The surface we are looking at belongs to a metal-dependent hydrolase from the Patescibacteria group. It brings together a helical stretch bearing neighboring tryptophans, the short loop that follows, and the end of the target's chain.

The target sequence is: MLAATHAVVGAMIAASVSRPELGYMAAVVSHPVLDFFPHWDLHTRYSQRTKMAILSTSLTDAAIGMGIGWWLFGSQVETTTLFITMFLAQIFDWFEAPFHLFDWHFAPFINIKRLQSWWHTKLGLPWGLVPQMAIFALAIYFAQVN

Our starting binder is this antibody Fv: VH: QVQLQESGPGLVKPSETLSLTCTVSGFSVGFYRLHWVRQAPGKGLEWLGVIVKLGGAFYNTPFTSRLTISVDTSKNQFSLKLSSVTAADTAVYYCARTQFYALDHWGQGTLVTVSS VL: EIVLTQSPDFQSVTPKEKVTITCRASQSVRYKLHWYQQKPDQSPKLLIKHASTLLSGIPSRFSGSGSGTDFTLTINSLEAEDAATYYCQQSYNYPWTFGQGTKLEIK

This is the structural model for those sequences.
């Protein structure tokens, strides 16, 4: 799923637990669980222009997700806990980044890339966005009532 | 520094609408849940309602037909309108904000008397 | 609606003595129970959030405990400035509710 979707799920997890460490573990586990369901995400290519496009779109995606999570839950969850939990929900994306941006095709980065490729289920547009829109709607509802 | 201040008429006639404004500083009204609480003279605290993100509001059961809470993000203010008031609505009215599920900052309160 | 019942309604206490105020919820509120102090002609002041977390600037003689339905505010060595009315409040479900208050006087 988009890094933004993972961040928003991380924020919901942070707001749902009483002990931060349980939230951290749940956030890490949430990443492969969410990526198992059919979804659409950003496409990338291997070139210098493609690397700059990968960098800019990936950073924008991650930042939007963390911004949305902070806007929804920032008054409810301590800032440090919230951002750590959102980052951990995106952690496999951050471990994959050196593989694409710096051509680090050695362990552990190639192993993470192979593992993530194995569990992804992809859909085309527009149906590939439906699960992610449902997650954002749930997060908005949860932030209002929780 | 976080501050909230209530303003509005101190005297309202029966059957009219009580209207109060809370002006805040040190934070954005759009980021926090914002509450109205009242206290009749010599009595306990009574929660009236809250405005949440995206303009949703939750009201205490006795007030659902009479109470409106609204926000003006451009002025960094939120307000209370209580219609069809009676002497039972005479109270000190407080605005407050929520952080970490608690009412961490309160206004000074303003006394509103309902009397002909 | 979650009803909060405080006990006692009123207590007159000798300085430097220990004071215990209880709050009982009609259903579980987990840890979303908070304690406020209100002195005469003043706004309420948050003392303790989430049952037991003492706010910055609050004297350490104040402490809170409990979870679920039974909660306690303790003042270990009462001082003259602690004469006030104390309220518990739950933020587990809307409508949010307050206890009826406990008025504390110094003998």
């Amino acid at each position: 799923m988009l890094a933004a979707t993972h961040a928003v799920v991380g924020a919901m997890i942070a707001a749902s637990v009483s002990r931060p460490e349980l939230g951290y573990m749940a956030a890490v586990v949430s990443h492969p669980v969410l990526d198992f369901f059919p979804h659409w995400d950003l496409h990338t290519r291997y070139s210098q222009r493609t690397k700059m496009a990968i960098l800019s779109t990936s950073l924008t995606d991650a930042a939007i997700g963390m911004g949305i999570g902070w806007w929804l839950f920032g008054s409810q969850v301590e800032t440090t806990t919230l951002f750590i939990t959102m980052f951990l929900a995106q952690i496999f994306d951050w471990f994959e980044a050196p593989f694409h941006l710096f051509d680090w095709h050695f362990a552990p980065f190639i192993n993470i890339k192979r593992l993530q490729s194995w569990w992804h289920t992809k859909l085309g547009l527009p149906w590939g966005l439906v699960p992610q829109m449902a997650i954002f709607a749930l997060a908005i509802y949860f932030a209002q009532v929780n | 520094q976080v501050q909230l201040q209530e303003s509005g008429p101190g005297l309202v006639k029966p059957s009219e609408t009580l209207s109060l404004t809370c002006t805040v500083s040190g934070f954005s009204v759009g980021f926090y849940r914002l509450h109205w609480v009242r206290q009749a003279p010599g009595k306990g605290l009574e929660w009236l309602g809250v405005i949440v993100k995206l303009g949703g509001a939750f009201y205490n059961t006795p007030f659902t037909s009479r109470l409106t809470i609204s926000v003006d993000t451009s002025k960094n203010q939120f307000s209370l309108k209580l219609s069809s008031v009676t002497a039972a609505d005479t109270a000190v009215y407080y605005c407050a904000r929520t952080q970490f599920y608690a009412l961490d900052h309160w206004g000074q309160g303003t006394l509103v008397t309902v009397s002909s | 609606e979650i009803v909060l019942t405080q006990s006692p309604d009123f207590q007159s206490v000798t300085p430097k003595e220990k004071v215990t105020i209880t709050c009982r919820a009609s259903q579980s509120v987990r840890y979303k129970l908070h304690w406020y102090q209100q002195k005469p002609d003043q706004s309420p002041k948050l003392l303790i959030k989430h049952a037991s977390t003492l706010l910055s600037g609050i004297p350490s003689r104040f402490s809170g405990s409990g979870s679920g339905t039974d909660f306690t505010l303790t003042i270990n060595s009462l001082e003259a400035e602690d004469a006030a009315t104390y309220y518990c409040q739950q933020s587990y479900n809307y409508p949010w509710t307050f206890g009826q208050g406990t008025k504390l006087e110094i003998k």

Numbering runs sequentially along each chain, rather than by an antibody scheme. All structures and binding outcomes here are model predictions, so experiments might show something different.

We begin in CDR-H1 with VH Phe31 to Ile, which in silico looks like a downgrade. Isoleucine keeps the hydrophobic character but replaces a flat ring with a branched chain. Neither version is placed reliably on the target, so contacts cannot explain this. The start remains our reference, the best design so far.

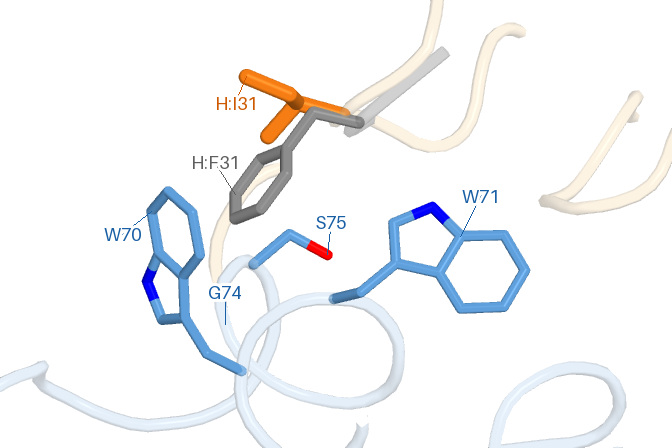
VH Phe31 to Ile beside target Trp70, Trp71, Gly74 and Ser75, with the old side chain gray, the new one orange and the target blue. The close-ups each come from a single predicted structure, whose polar contacts are dashed; the text counts only contacts that most of the models share.

With the reference as baseline, VH Lys53 to Trp, in CDR-H2, lowers predicted affinity. A flexible, charged chain becomes a bulky ring, but without a dependable pose we cannot say which property matters.

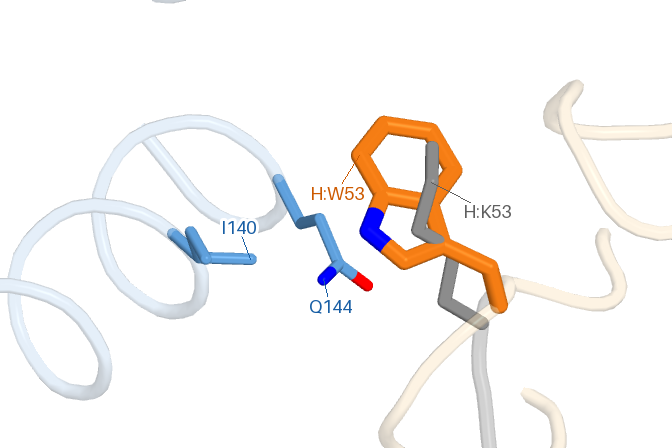
VH Lys53 to Trp near target Ile140 and Gln144, with the old binder laid onto the new pose.

Taken alone, VH Phe31 to His is predicted to bind less tightly than the reference. The pose is again uncertain, though a smaller, more polar ring seems a poor substitute.

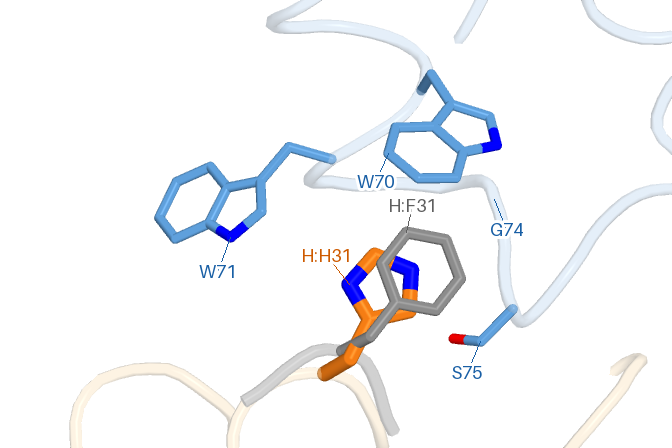
VH Phe31 to His with target Trp70, Trp71, Gly74 and Ser75.

For VH Tyr32 to Thr, next door in CDR-H1, the modelled interface binds worse. Threonine keeps a hydroxyl and gives up the ring, but we have no trustworthy contacts to compare.

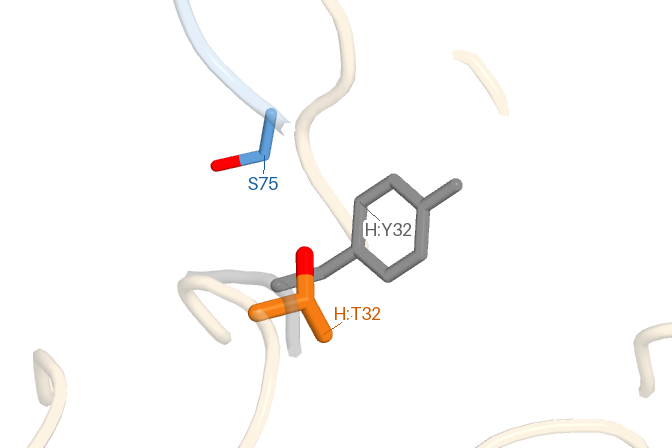
VH Tyr32 to Thr with target Ser75.

What happens with VH Phe31 to Gly? Predicted binding goes down. Removing the side chain and loosening the backbone could each be costly; the unsettled pose leaves that open.

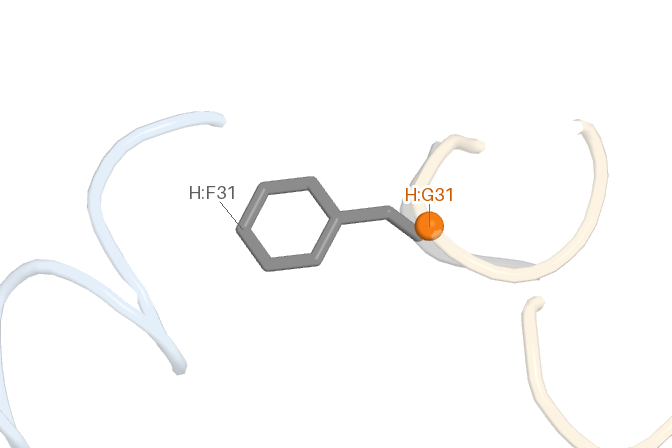
VH Phe31 to Gly, with the old binder laid onto the new pose and no target residue close enough to draw.

With VH Phe100 to Tyr, in CDR-H3, computed affinity rises. We now have a credible pose, in which Tyr100 lies along target Ser75, Gln76, Val77 and Glu78, its backbone hydrogen-bonded to that of Ser75. The added hydroxyl may suit this fairly polar stretch, although it shows no hydrogen bond of its own to the target. This design becomes the reference.

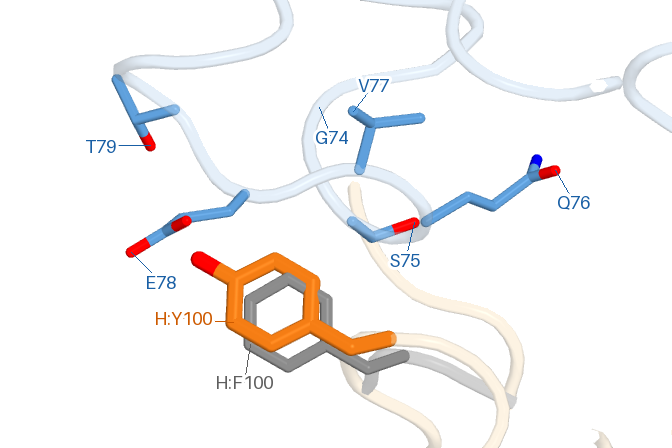
VH Phe100 to Tyr with target Gly74 through Thr79.

Checked in silico, the adjacent VH Tyr101 to His looks like a large upgrade. Both rings touch target Gln76 and Asn146, but where tyrosine hydrogen-bonds to each, histidine bonds to the Asn146 backbone. VH Arg33 and VL Tyr94 gain hydrogen bonds to the target's Gln144 backbone. Meanwhile, VH Arg33 gives up bonds to target Gln76 and Ala143, and the VH Phe31 backbone its bond to target Ser75. The smaller ring may let the antibody settle against the target's chain end. We carry His101 forward with Tyr100.

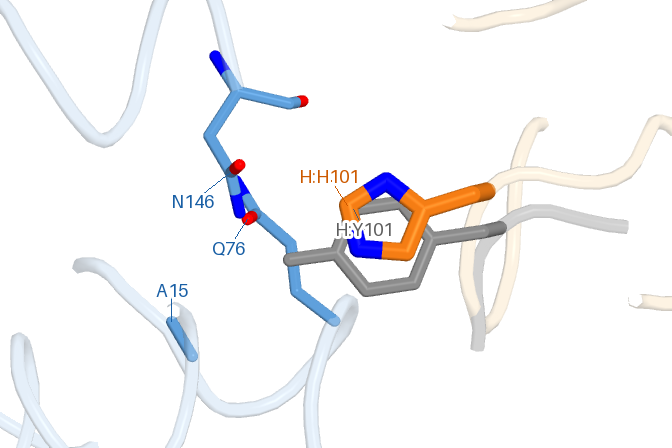
VH Tyr101 to His with target Ala15, Gln76 and Asn146.

Against this new reference, VH Tyr100 to Lys sharply lowers predicted affinity. The binder can no longer be placed with confidence. A positive charge might seem suited to target Glu78, yet it apparently cannot replace the ring's broad contact.

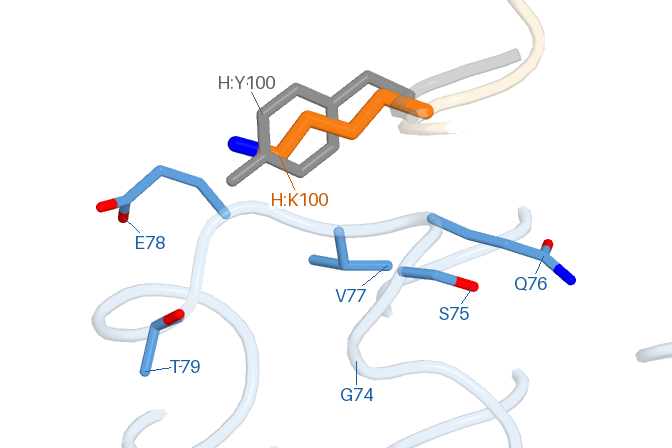
VH Tyr100 to Lys with target Gly74 through Thr79.

On its own, VH Tyr100 to Thr is expected to bind far less tightly. Threonine retains the backbone bond to target Ser75 and still touches Gln76 through Glu78, but stops packing against Ser75. Hydrogen bonds from VH Arg33 and VL Tyr94 to target Gln144 disappear, as does that from VH His101 to target Asn146. The tyrosine ring may therefore help position the wider interface.

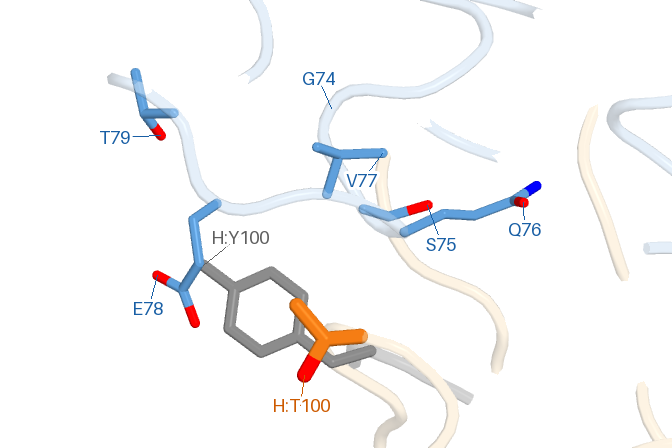
VH Tyr100 to Thr with target Gly74 through Thr79.

For VH Arg33 to Tyr, in CDR-H1, the predicted interface binds worse. Arginine hydrogen-bonds to the target backbone at Gln144 and Asn146; tyrosine bonds instead at Leu72 and Ala143, and rests against Ala143. The VH Gly30 backbone gains a bond to target Trp71, while VL Tyr94 loses contact with target Val145. The new bonds apparently do not repay what is lost at the chain end.

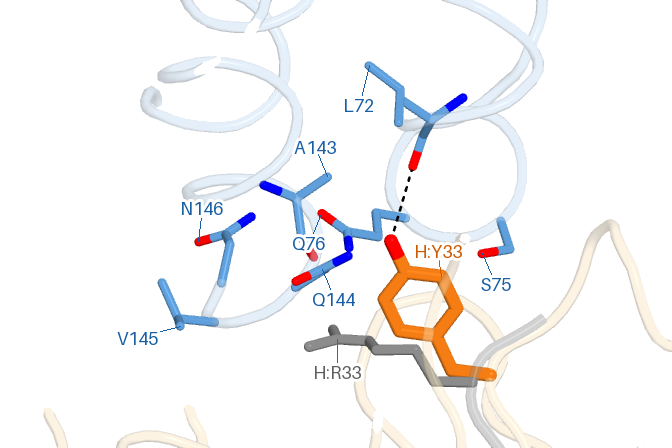
VH Arg33 to Tyr with target Leu72, Ser75, Gln76 and Ala143 through Asn146.

When we change VH Lys53 to Ser, modelled binding goes down steeply. In the reference, lysine lies against target Trp71 and Leu72 and hydrogen-bonds to the Trp71 backbone, while its own backbone bonds to target Gln144. Serine is probably too short for that reach, and no reliable pose emerges.

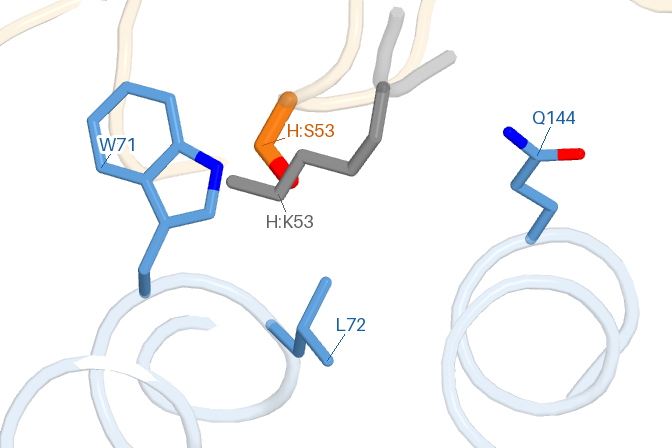
VH Lys53 to Ser with target Trp71, Leu72 and Gln144.

With VH Phe31 to Tyr, predicted affinity falls. Phenylalanine nestles against target Trp70, Trp71, Gly74 and Ser75. Tyrosine adds hydrogen bonds to the Trp70 and Ser75 backbones but loses the packing against Trp70. VH Arg33 and Lys53 also lose their bonds to target Gln144, and VH His101 its contact with target Gln76. Accommodating the hydroxyl may shift the binder unfavorably.

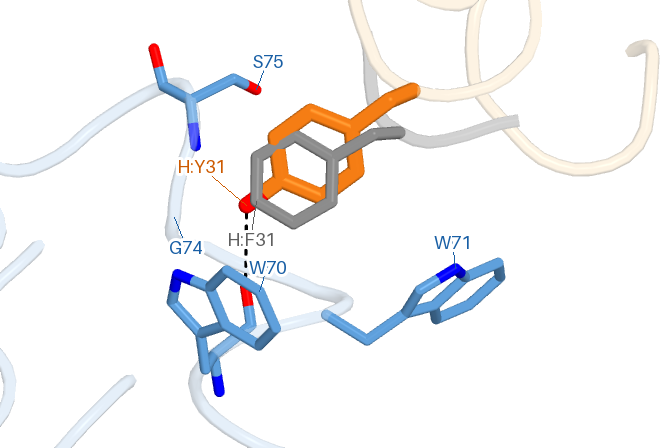
VH Phe31 to Tyr with target Trp70, Trp71, Gly74 and Ser75.

In silico, VH Val52 to Ser, in CDR-H2, looks like a major downgrade. Valine sits against target Gln144, whereas serine leaves the pose uncertain. The branched, nonpolar side chain may both fill space and support its loop.

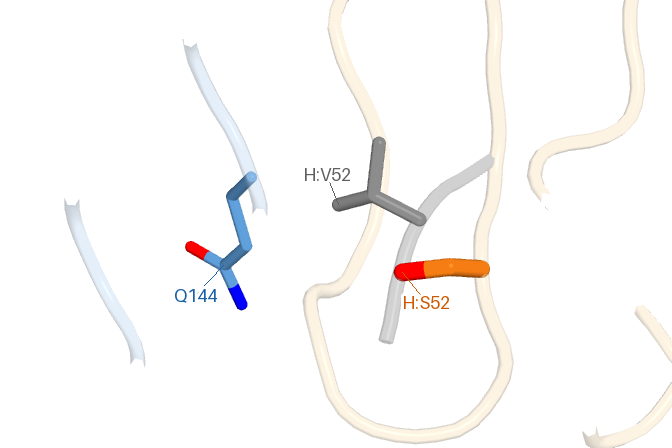
VH Val52 to Ser near target Gln144, with the variant laid onto the earlier design's pose.

Relative to the reference, VH Thr98 to Ser, in CDR-H3, keeps predicted affinity about at baseline. Neither residue steadily touches the target. Elsewhere, VH Phe31, Arg33 and Phe58 gain contacts, while VH Arg33 and His101 lose others, including hydrogen bonds to the target's chain end. These shifts may cancel, and we keep threonine.

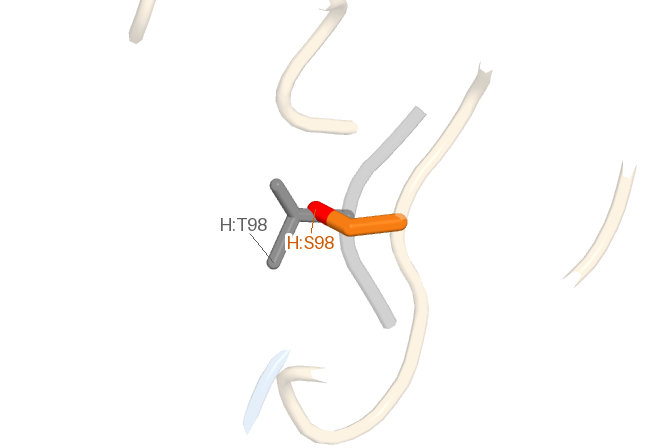
VH Thr98 to Ser, with no target residue close enough to draw.

Taken alone, VH Phe58 to Asp, in CDR-H2, is predicted to bind much less tightly. Phenylalanine covers target Val145, and with aspartate there is no convincing placement. A small, charged group is plausibly a poor partner for that hydrophobic side chain.

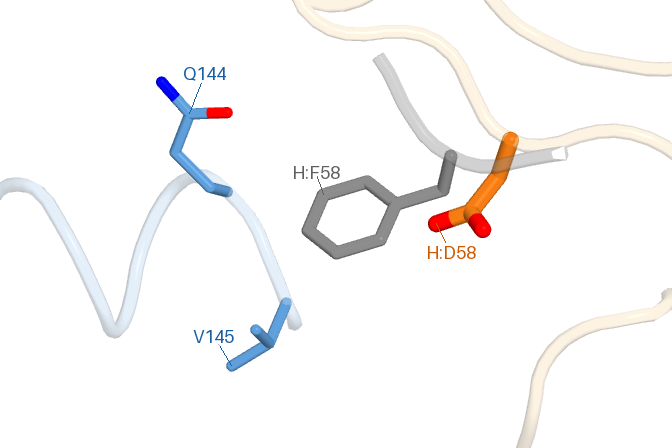
VH Phe58 to Asp with target Gln144 and Val145.

For VH Tyr100 to Pro, the computed interface binds far worse, and the pose becomes unreliable. Proline removes the aromatic ring and restricts the backbone, which could undo both the packing along target Ser75 through Glu78 and the backbone bond to Ser75.

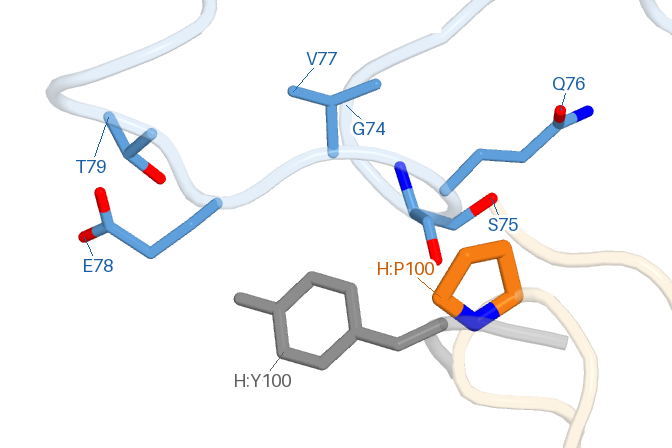
VH Tyr100 to Pro near target Gly74 through Thr79, with the variant laid onto the earlier design's pose.

What happens with VL Lys32 to Arg, in CDR-L1? Predicted binding goes up. Lysine already hydrogen-bonds to target Asn146; arginine does so too and also rests against it. Its broad, flat guanidinium group probably adds contact while preserving the charge. We keep this change.

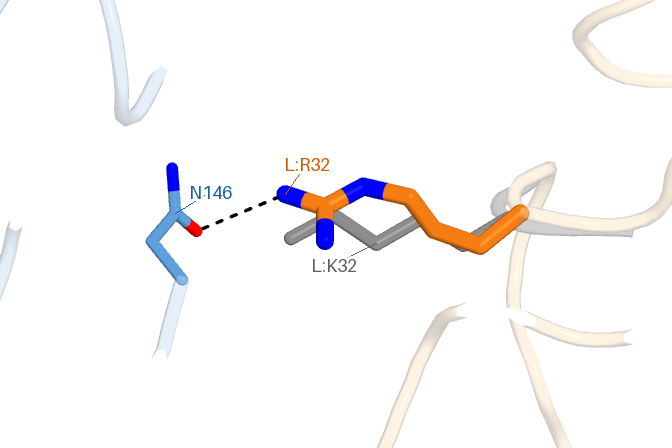
VL Lys32 to Arg with target Asn146.

The best design overall thus combines VH Phe100 to Tyr, VH Tyr101 to His and VL Lys32 to Arg. It is predicted to bind far better than the start, with moderate confidence in the modelled interface.

Its sequence is: VH: QVQLQESGPGLVKPSETLSLTCTVSGFSVGFYRLHWVRQAPGKGLEWLGVIVKLGGAFYNTPFTSRLTISVDTSKNQFSLKLSSVTAADTAVYYCARTQYHALDHWGQGTLVTVSS VL: EIVLTQSPDFQSVTPKEKVTITCRASQSVRYRLHWYQQKPDQSPKLLIKHASTLLSGIPSRFSGSGSGTDFTLTINSLEAEDAATYYCQQSYNYPWTFGQGTKLEIK

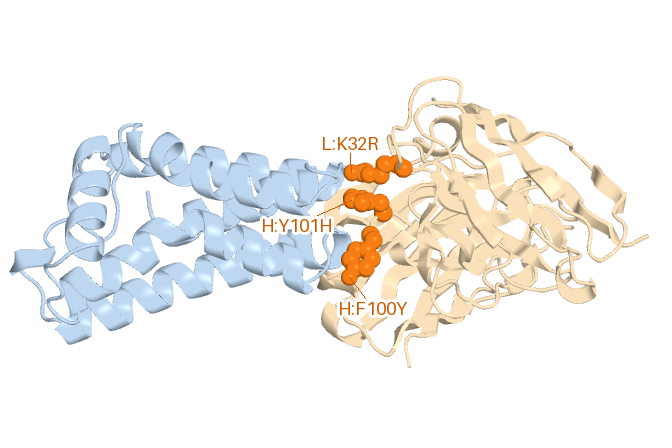
The whole final complex, with the target pale blue, the binder pale orange and side chains that differ from the start as orange spheres.

So what does this target want? Along its Trp70 to Glu78 stretch, the predictions favor phenylalanine at VH 31, tyrosine at VH 32 and VH 100, and a long, flexible lysine at VH 53. At its chain end, Gln144 to Asn146, they favor hydrogen bonding from VH Arg33, the compact VH His101 and VL Arg32, with nonpolar support from VH Val52 and Phe58. VL Tyr94 also makes contact there, though no design varies it.

The predictions tolerate serine at VH 98, but argue against small polar replacements at VH 32, 52 or 53, aspartate at VH 58, tryptophan at VH 53, and losing the aromatic ring at VH 100. They also caution against tyrosine at VH 31 or 33, where new local hydrogen bonds come with lost contacts at the target's chain end.